The binding site on this lipocalin-like domain-containing protein from Cytophagia poses a problem of mixed chemistry. Its strands and loops, with an adjoining helical segment, place aromatic and aliphatic groups among several carboxylates. A binder must cover the nonpolar surface while leaving the charges with water or a suitable partner.

The target sequence is: MVKWQLIEMAGNMSDVPPQKGEDMSWQEYYTLQPDSTFTKVRKTDKKMVASGRYAFVKIEDEQYVEFTYDSPNEIIGSCYAEAKETLRLVNGKMFGTWQACDGPGLTYERVTVNCEE

The starting design, a 69-residue minibinder that meets the target through helices 2 and 4, is: QRVPSLEELEGMSDSELLRLSIRMARRLARGRMSLESPEIREFMEFARSNPEFERMLFRFVREERARNQ

Structure prediction before any mutation:
């Protein structure tokens, strides 16, 4: 099981610094299972949950992950109508692609999930 | 790895087009392909006919160039 925690939100304005931590407009994480399933949780004033399957894809010389949701939902952040997201994987971070169509630039970090009960 | 024909481009899903835009943007940004190359002509014709795709393509070019600075 691997958890990816949203750590940074960037707008489309180049001179505006990114939002981090509690300053972000929402909190969010993915949980990836060894059986290639995932769950995405977004926390605003509500908790929203969606799930699906993921696959790793190489584009040129870099690794990406493609999330395919079980159904359309409100927490999918992508540039296309399909219930899918494509994110770049580099050095323990995952970067969204939604910013290519004026969505926010989202950065996730891999988190070691400890047994804190 | 090859630049798709216009016919192939018109048959692609949104996720296929996104992956292609990342691949092409990387090649353009790294100087592996020129916008004036005959090889890319049909691809650029498709992009000019699809403004949202063109904007996505050049956003990825800009991001790739920024990473190499």
């Amino acid at each position: 099981m691997v958890k990816w925690q949203l750590i940074e939100m960037a707008g489309n304005m180049s001179d505006v610094p990114p939002q981090k931590g509690e300053d972000m407009s929402w909190q969010e994480y993915y949980t990836l299972q060894p059986d290639s399933t995932f769950t995405k949780v977004r926390k605003t004033d509500k908790k929203m949950v969606a799930s699906g399957r993921y696959a790793f894809v190489k584009i040129e010389d870099e690794q990406y992950v493609e999330f395919t949701y079980d159904s359309p939902n409100e927490i999918i952040g992508s540039c296309y109508a399909e219930a899918k997201e494509t994110l770049r994987l580099v050095n323990g971070k995952m970067f969204g692609t939604w910013q290519a169509c004026d969505g926010p630039g989202l950065t996730y970090e891999r988190v070691t999930v400890n047994c804190e009960e | 790895q090859r630049v798709p024909s216009l016919e192939e481009l018109e048959g692609m899903s949104d996720s296929e087009l996104l992956r292609l835009s990342i691949r092409m943007a990387r090649r353009l940004a790294r100087g592996r392909m020129s916008l004036e190359s005959p090889e890319i002509r049909e691809f650029m014709e498709f992009a000019r006919s699809n403004p949202e795709f063109e904007r996505m393509l050049f956003r990825f070019v800009r991001e790739e160039r920024a990473r190499n600075q």

Every structure and every effect on binding described here comes from a predictive model, not from measurement. Each candidate is made from the best design so far and compared with it.

## Candidate 1: L18F

Binder L18, in helix 2, rests against target Y80 and T86. Its mutation to phenylalanine is disfavored by the calculation. The ring also reaches target C79 and T97, but binder F60 loses T97 and packing elsewhere loosens, suggesting that the added bulk unsettles its neighbors.

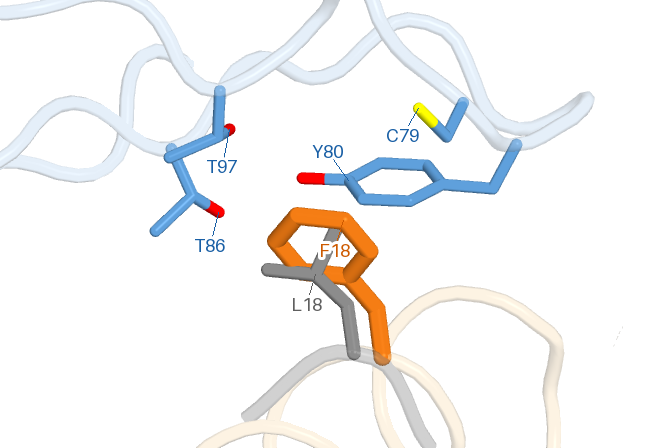
L18F is shown with the old side chain in gray, the new one in orange, and target C79, Y80, T86 and T97 in blue. Throughout, dashed lines are the polar contacts of just the one model drawn; the description keeps to bonds found in a majority of the models.

## Candidate 2: D14F

D14F replaces a helix 2 aspartate that lies against target Y80. The candidate comes out behind in the prediction. F14 keeps Y80 and adds target A81, so its own contacts do not explain the loss.

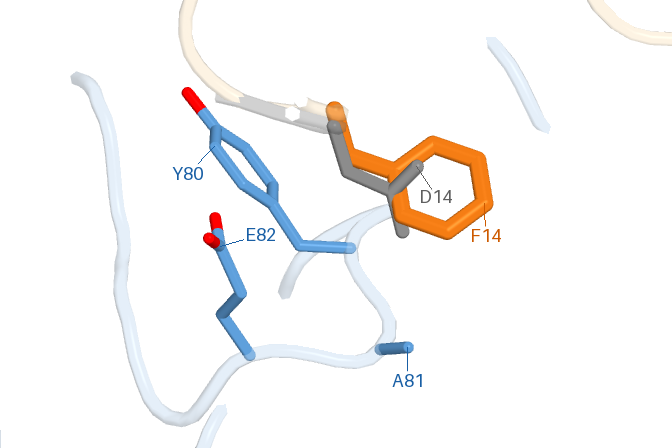
D14F is shown beside target Y80, A81 and E82.

## Candidate 3: R27V

In helix 2, binder R27 lies along target E60 and forms a salt bridge with it. With valine here, predicted binding is reduced. V27 makes no lasting contact, probably because it is too short to reach E60.

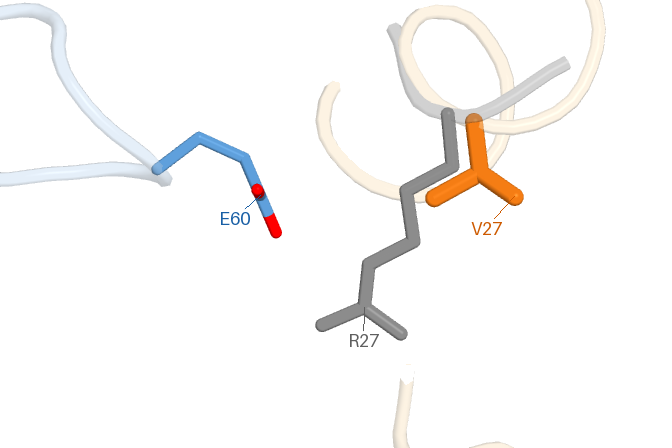
R27V is shown with target E60.

## Candidate 4: D14V

Valine now replaces binder D14, the neighbor of target Y80. The predicted loss is large, and the model cannot place the binder reliably. A β-branched residue may suit this part of the helix poorly, though no dependable contacts are available to check this.

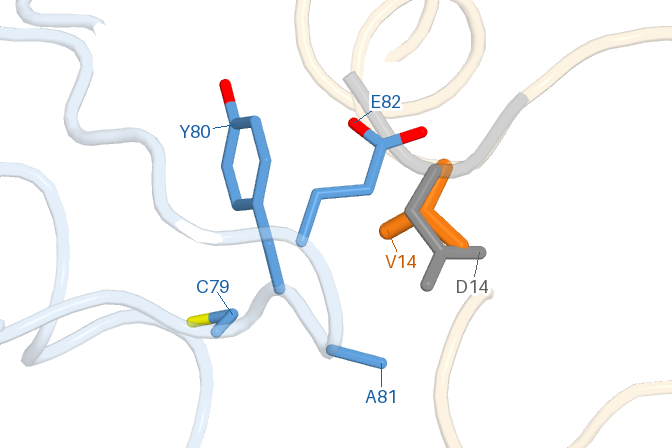
D14V is shown near target C79, Y80, A81 and E82.

## Candidate 5: I22V

Binder I22, in helix 2, sits against target I59 and Y64, and I22V shortens it by one carbon. The candidate underperforms severely in silico, leaving the binding arrangement uncertain. Such sensitivity suggests that isoleucine closely fills this hydrophobic patch.

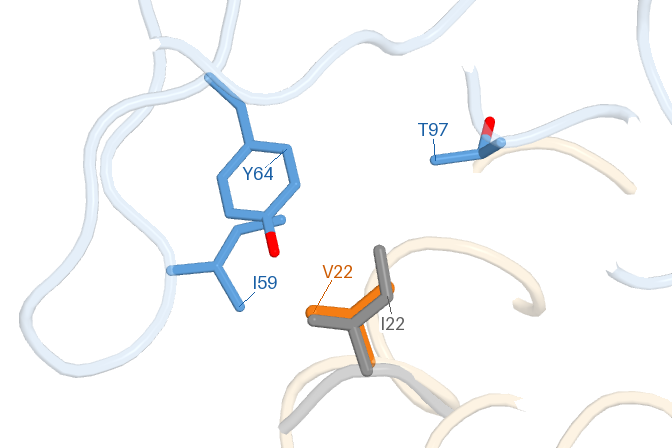
I22V is shown with target I59, Y64 and T97.

## Candidate 6: S13D and R23W

S13D alters a binder loop residue that grazes target E82, while R23W replaces a helix 2 arginine touching target E60. The pair is disfavored by the calculation. W23 retains the E60 contact and adds a hydrogen bond, whereas D13 brings a negative charge close to E82. Repulsion is a plausible cause, but neither mutation is tested alone.

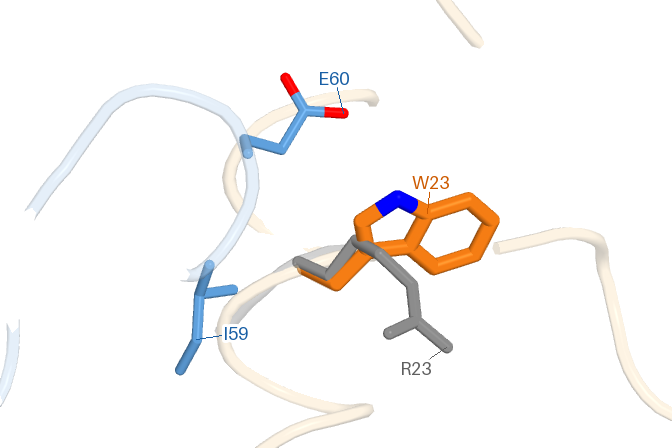
R23W is shown with target I59 and E60.

## Candidate 7: S15M

Binder S15, in helix 2, touches target Y80 and hydrogen-bonds to target E82 through both backbone and side chain. Methionine brings a predicted loss. M15 keeps the backbone bond and reaches target E66 and K84, but gives up Y80 and the hydroxyl bond, while binder D14 now sits near the like charge of E82. The new packing probably cannot repay these costs.

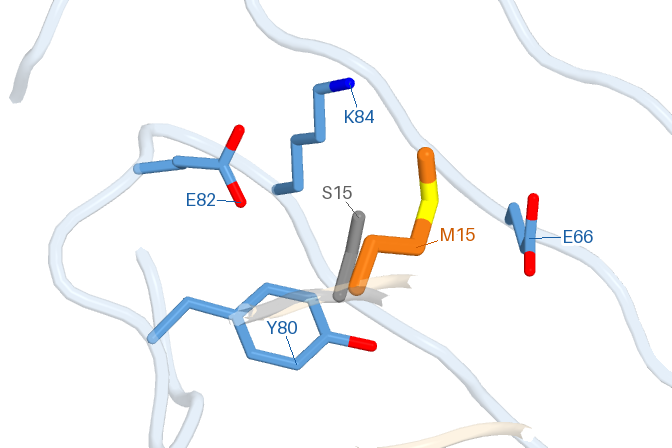
S15M is shown among target E66, Y80, E82 and K84.

## Candidate 8: F60M

F60M removes the helix 4 ring that covers target T97 and A100. Predicted binding is reduced. M60 holds only A100, and binder S15 slips off target Y80. A flexible chain seems to cover this surface less well than a broad ring.

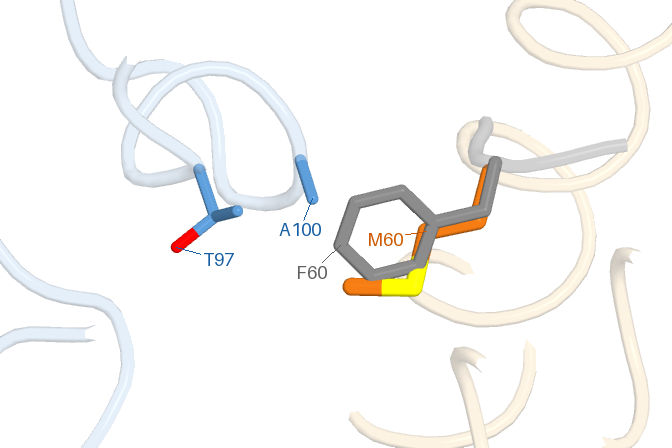
F60M is shown against target T97 and A100.

## Candidate 9: S15R

Arginine replaces binder S15, the hydrogen-bonding partner of target E82. This candidate falls far behind in the prediction, and no trustworthy complex emerges. Although the charge complements nearby glutamates, this result and S15M together suggest that the position needs a small side chain.

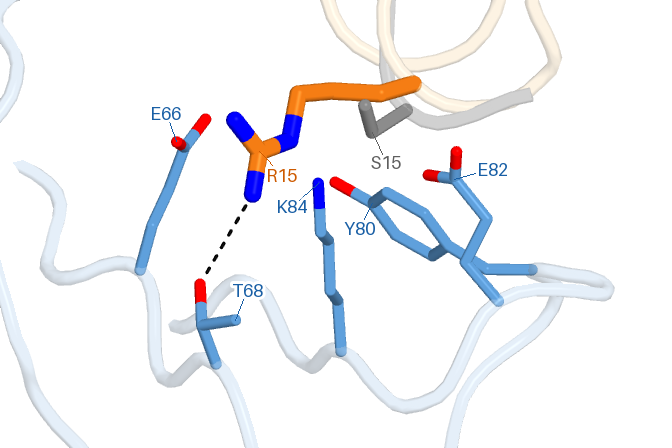
S15R is shown with target E66, T68, Y80, E82 and K84.

## Candidate 10: L18M

L18M puts an unbranched chain where the binder's leucine meets target Y80 and T86. It underperforms in silico, so the starting design remains the best design so far. M18 keeps Y80 but trades T86 for target C79. As with phenylalanine, hydrophobicity appears insufficient without leucine's shape.

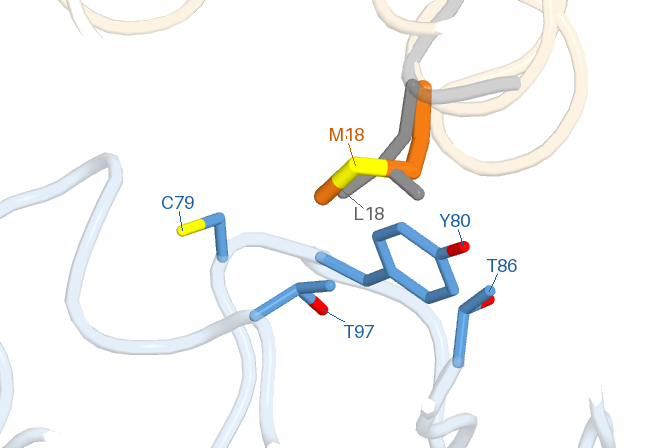
L18M is shown with target C79, Y80, T86 and T97.

## Candidate 11: D14G and N68M

D14G removes the binder side chain beside target Y80, and N68M changes a helix 4 residue with no persistent target contact. The predicted gain is large, and both mutations are carried forward.

The G14 backbone hydrogen-bonds to target E82, and Y80 now meets binder M56 in place of S15 and L18. M68 stays out of contact. Glycine may allow a closer approach while removing a charge near E82, which would fit the losses with the bulkier phenylalanine and valine. However, the two mutations are never separated, so neither can take the credit.

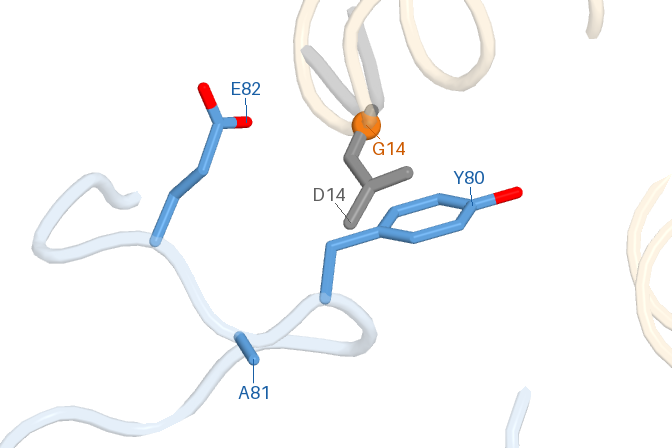
D14G is shown beside target Y80, A81 and E82.

## Candidate 12: L18F

L18F returns in the new background, where binder L18 touches only target T86. The calculation strongly disfavors it. The ring again contacts target C79, Y80, T86 and T97, but binder G14 loses its bond to E82 and binder M56 loses Y80. The extra bulk apparently disrupts the new arrangement around this loop.

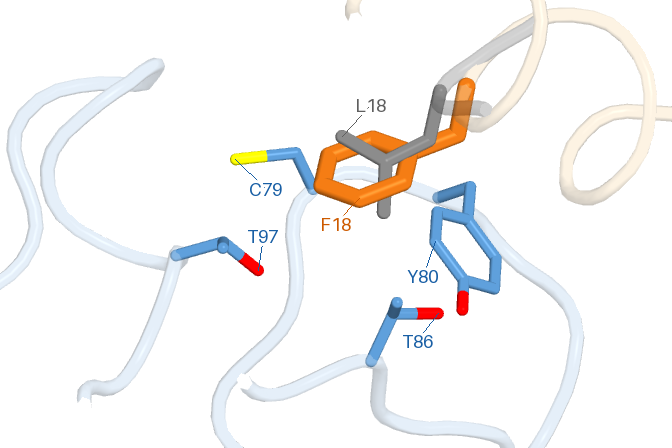
L18F is shown amid target C79, Y80, T86 and T97.

## Candidate 13: R59P

Binder R59, in helix 4, lies over target Q99 and A100 and hydrogen-bonds to the Q99 backbone. With proline, predicted binding is sharply reduced, and the binder's placement becomes unreliable. Proline cannot donate that bond and probably also distorts the helix.

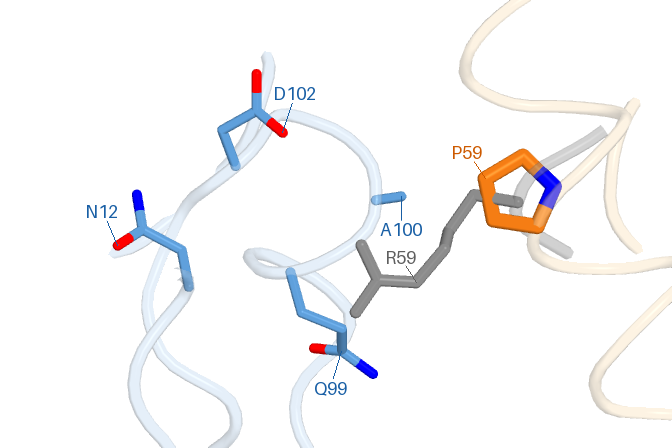
R59P is shown with target N12, Q99, A100 and D102.

## Candidate 14: F60A

F60A cuts the binder side chain over target T97 and A100 back to a methyl group. A large predicted loss follows. A60 has no stable target contact, and binder L18 and R59 lose their packing against target T86 and Q99, respectively. Together with F60M, this suggests that the ring anchors helix 4.

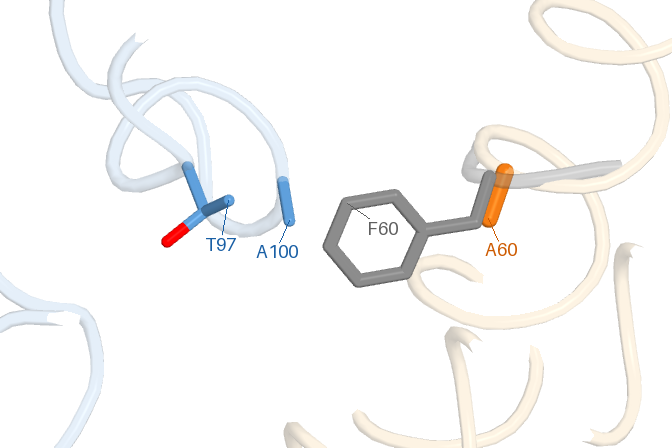
F60A is shown opposite target T97 and A100.

## Candidate 15: R26Q

Binder R26, in helix 2, touches target E60, forms a salt bridge with E62, and hydrogen-bonds to Y64 and the I59 backbone. Glutamine comes out ahead in the prediction and is retained. Q26 keeps only the E60 contact and the Y64 bond, while binder L18 regains target Y80. Arginine's polar interactions may not repay the cost of confining and desolvating it.

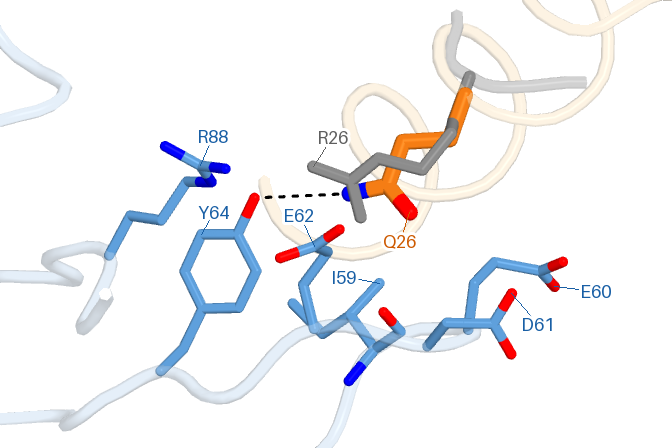
R26Q is shown with target I59, E60, D61, E62, Y64 and R88.

## Candidate 16: Q26L

Leucine next replaces binder Q26, which touches target E60 and hydrogen-bonds to Y64. Predicted binding is improved, making this the best design so far. L26 nestles against target I59, E60 and E62. Binder R30 now touches E62, though near the like charge of target R88, and binder R59 gains a hydrogen bond to target N12. The progression from arginine through glutamine to leucine suggests that nonpolar packing matters more here than polar bonding.

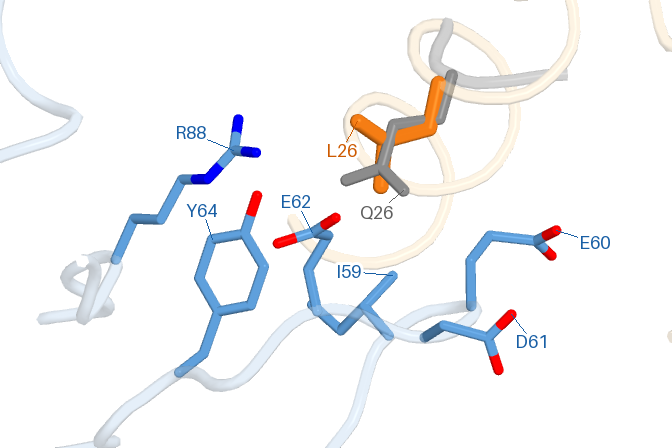
Q26L is shown among target I59, E60, D61, E62, Y64 and R88.

## Candidate 17: R27L

R27L replaces the binder arginine that pairs with target E60. Predicted binding is essentially unchanged, and the mutation is not kept. L27 loses the salt bridge but still touches E60, which valine does not. Reach may therefore matter more than charge, although the two mutations are tested in different backgrounds.

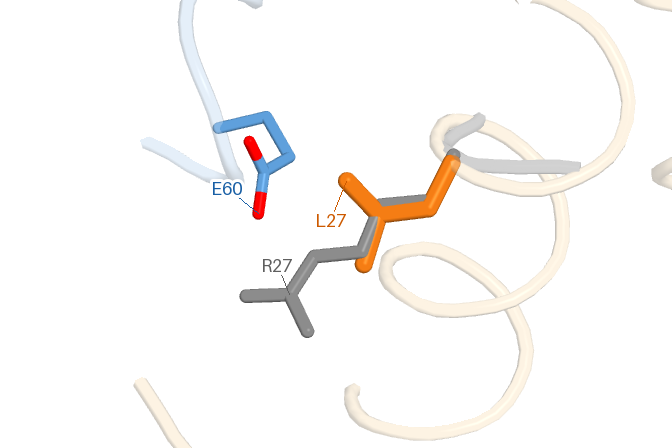
R27L is shown beside target E60.

## What the target asks of a binder

The best design overall is candidate 16, which carries D14G, R26L and N68M. It far outperforms the starting design in silico, and its interface is predicted with confidence.

Its sequence is: QRVPSLEELEGMSGSELLRLSIRMALRLARGRMSLESPEIREFMEFARSNPEFERMLFRFVREERARMQ

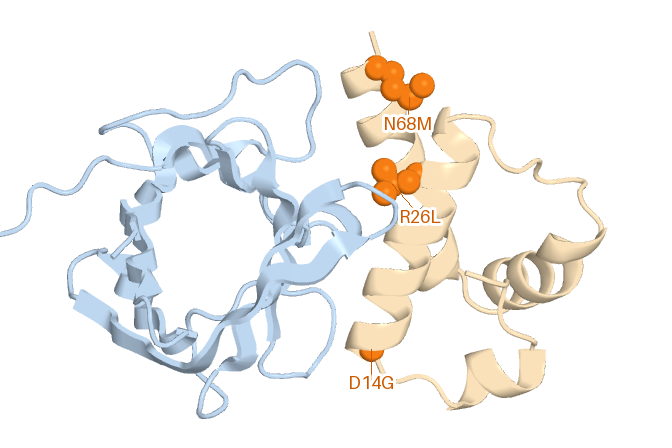
The final complex is shown with the target in pale blue, the binder in pale orange, and the side chains that differ from the start as orange spheres.

On binder helix 2, the predictions favor closely fitted aliphatic side chains: leucine at 18 against target Y80, isoleucine at 22 against I59 and Y64, and leucine at 26 against I59, E60 and E62. Near target E82 they favor small residues, with serine at 15 supplying hydrogen bonds and glycine at 14 supported only in combination with N68M. Position 27 appears to need enough length to reach target E60. Binder R19 and R30 form modelled salt bridges with target E66 and E62, but their importance is untested.

On binder helix 4, the predictions favor phenylalanine at 60 over target T97 and A100, and arginine rather than proline at 59 beside Q99. Binder M56, also untested, covers target C79, Y80 and A100.

The predictions disfavor trimming binder positions 22 or 60, reshaping 18, lengthening 15, and placing phenylalanine or valine at 14. Added negative charge near target E82 is also suspect. Throughout, how well a side chain fits appears a better guide to predicted binding than how many target residues it touches.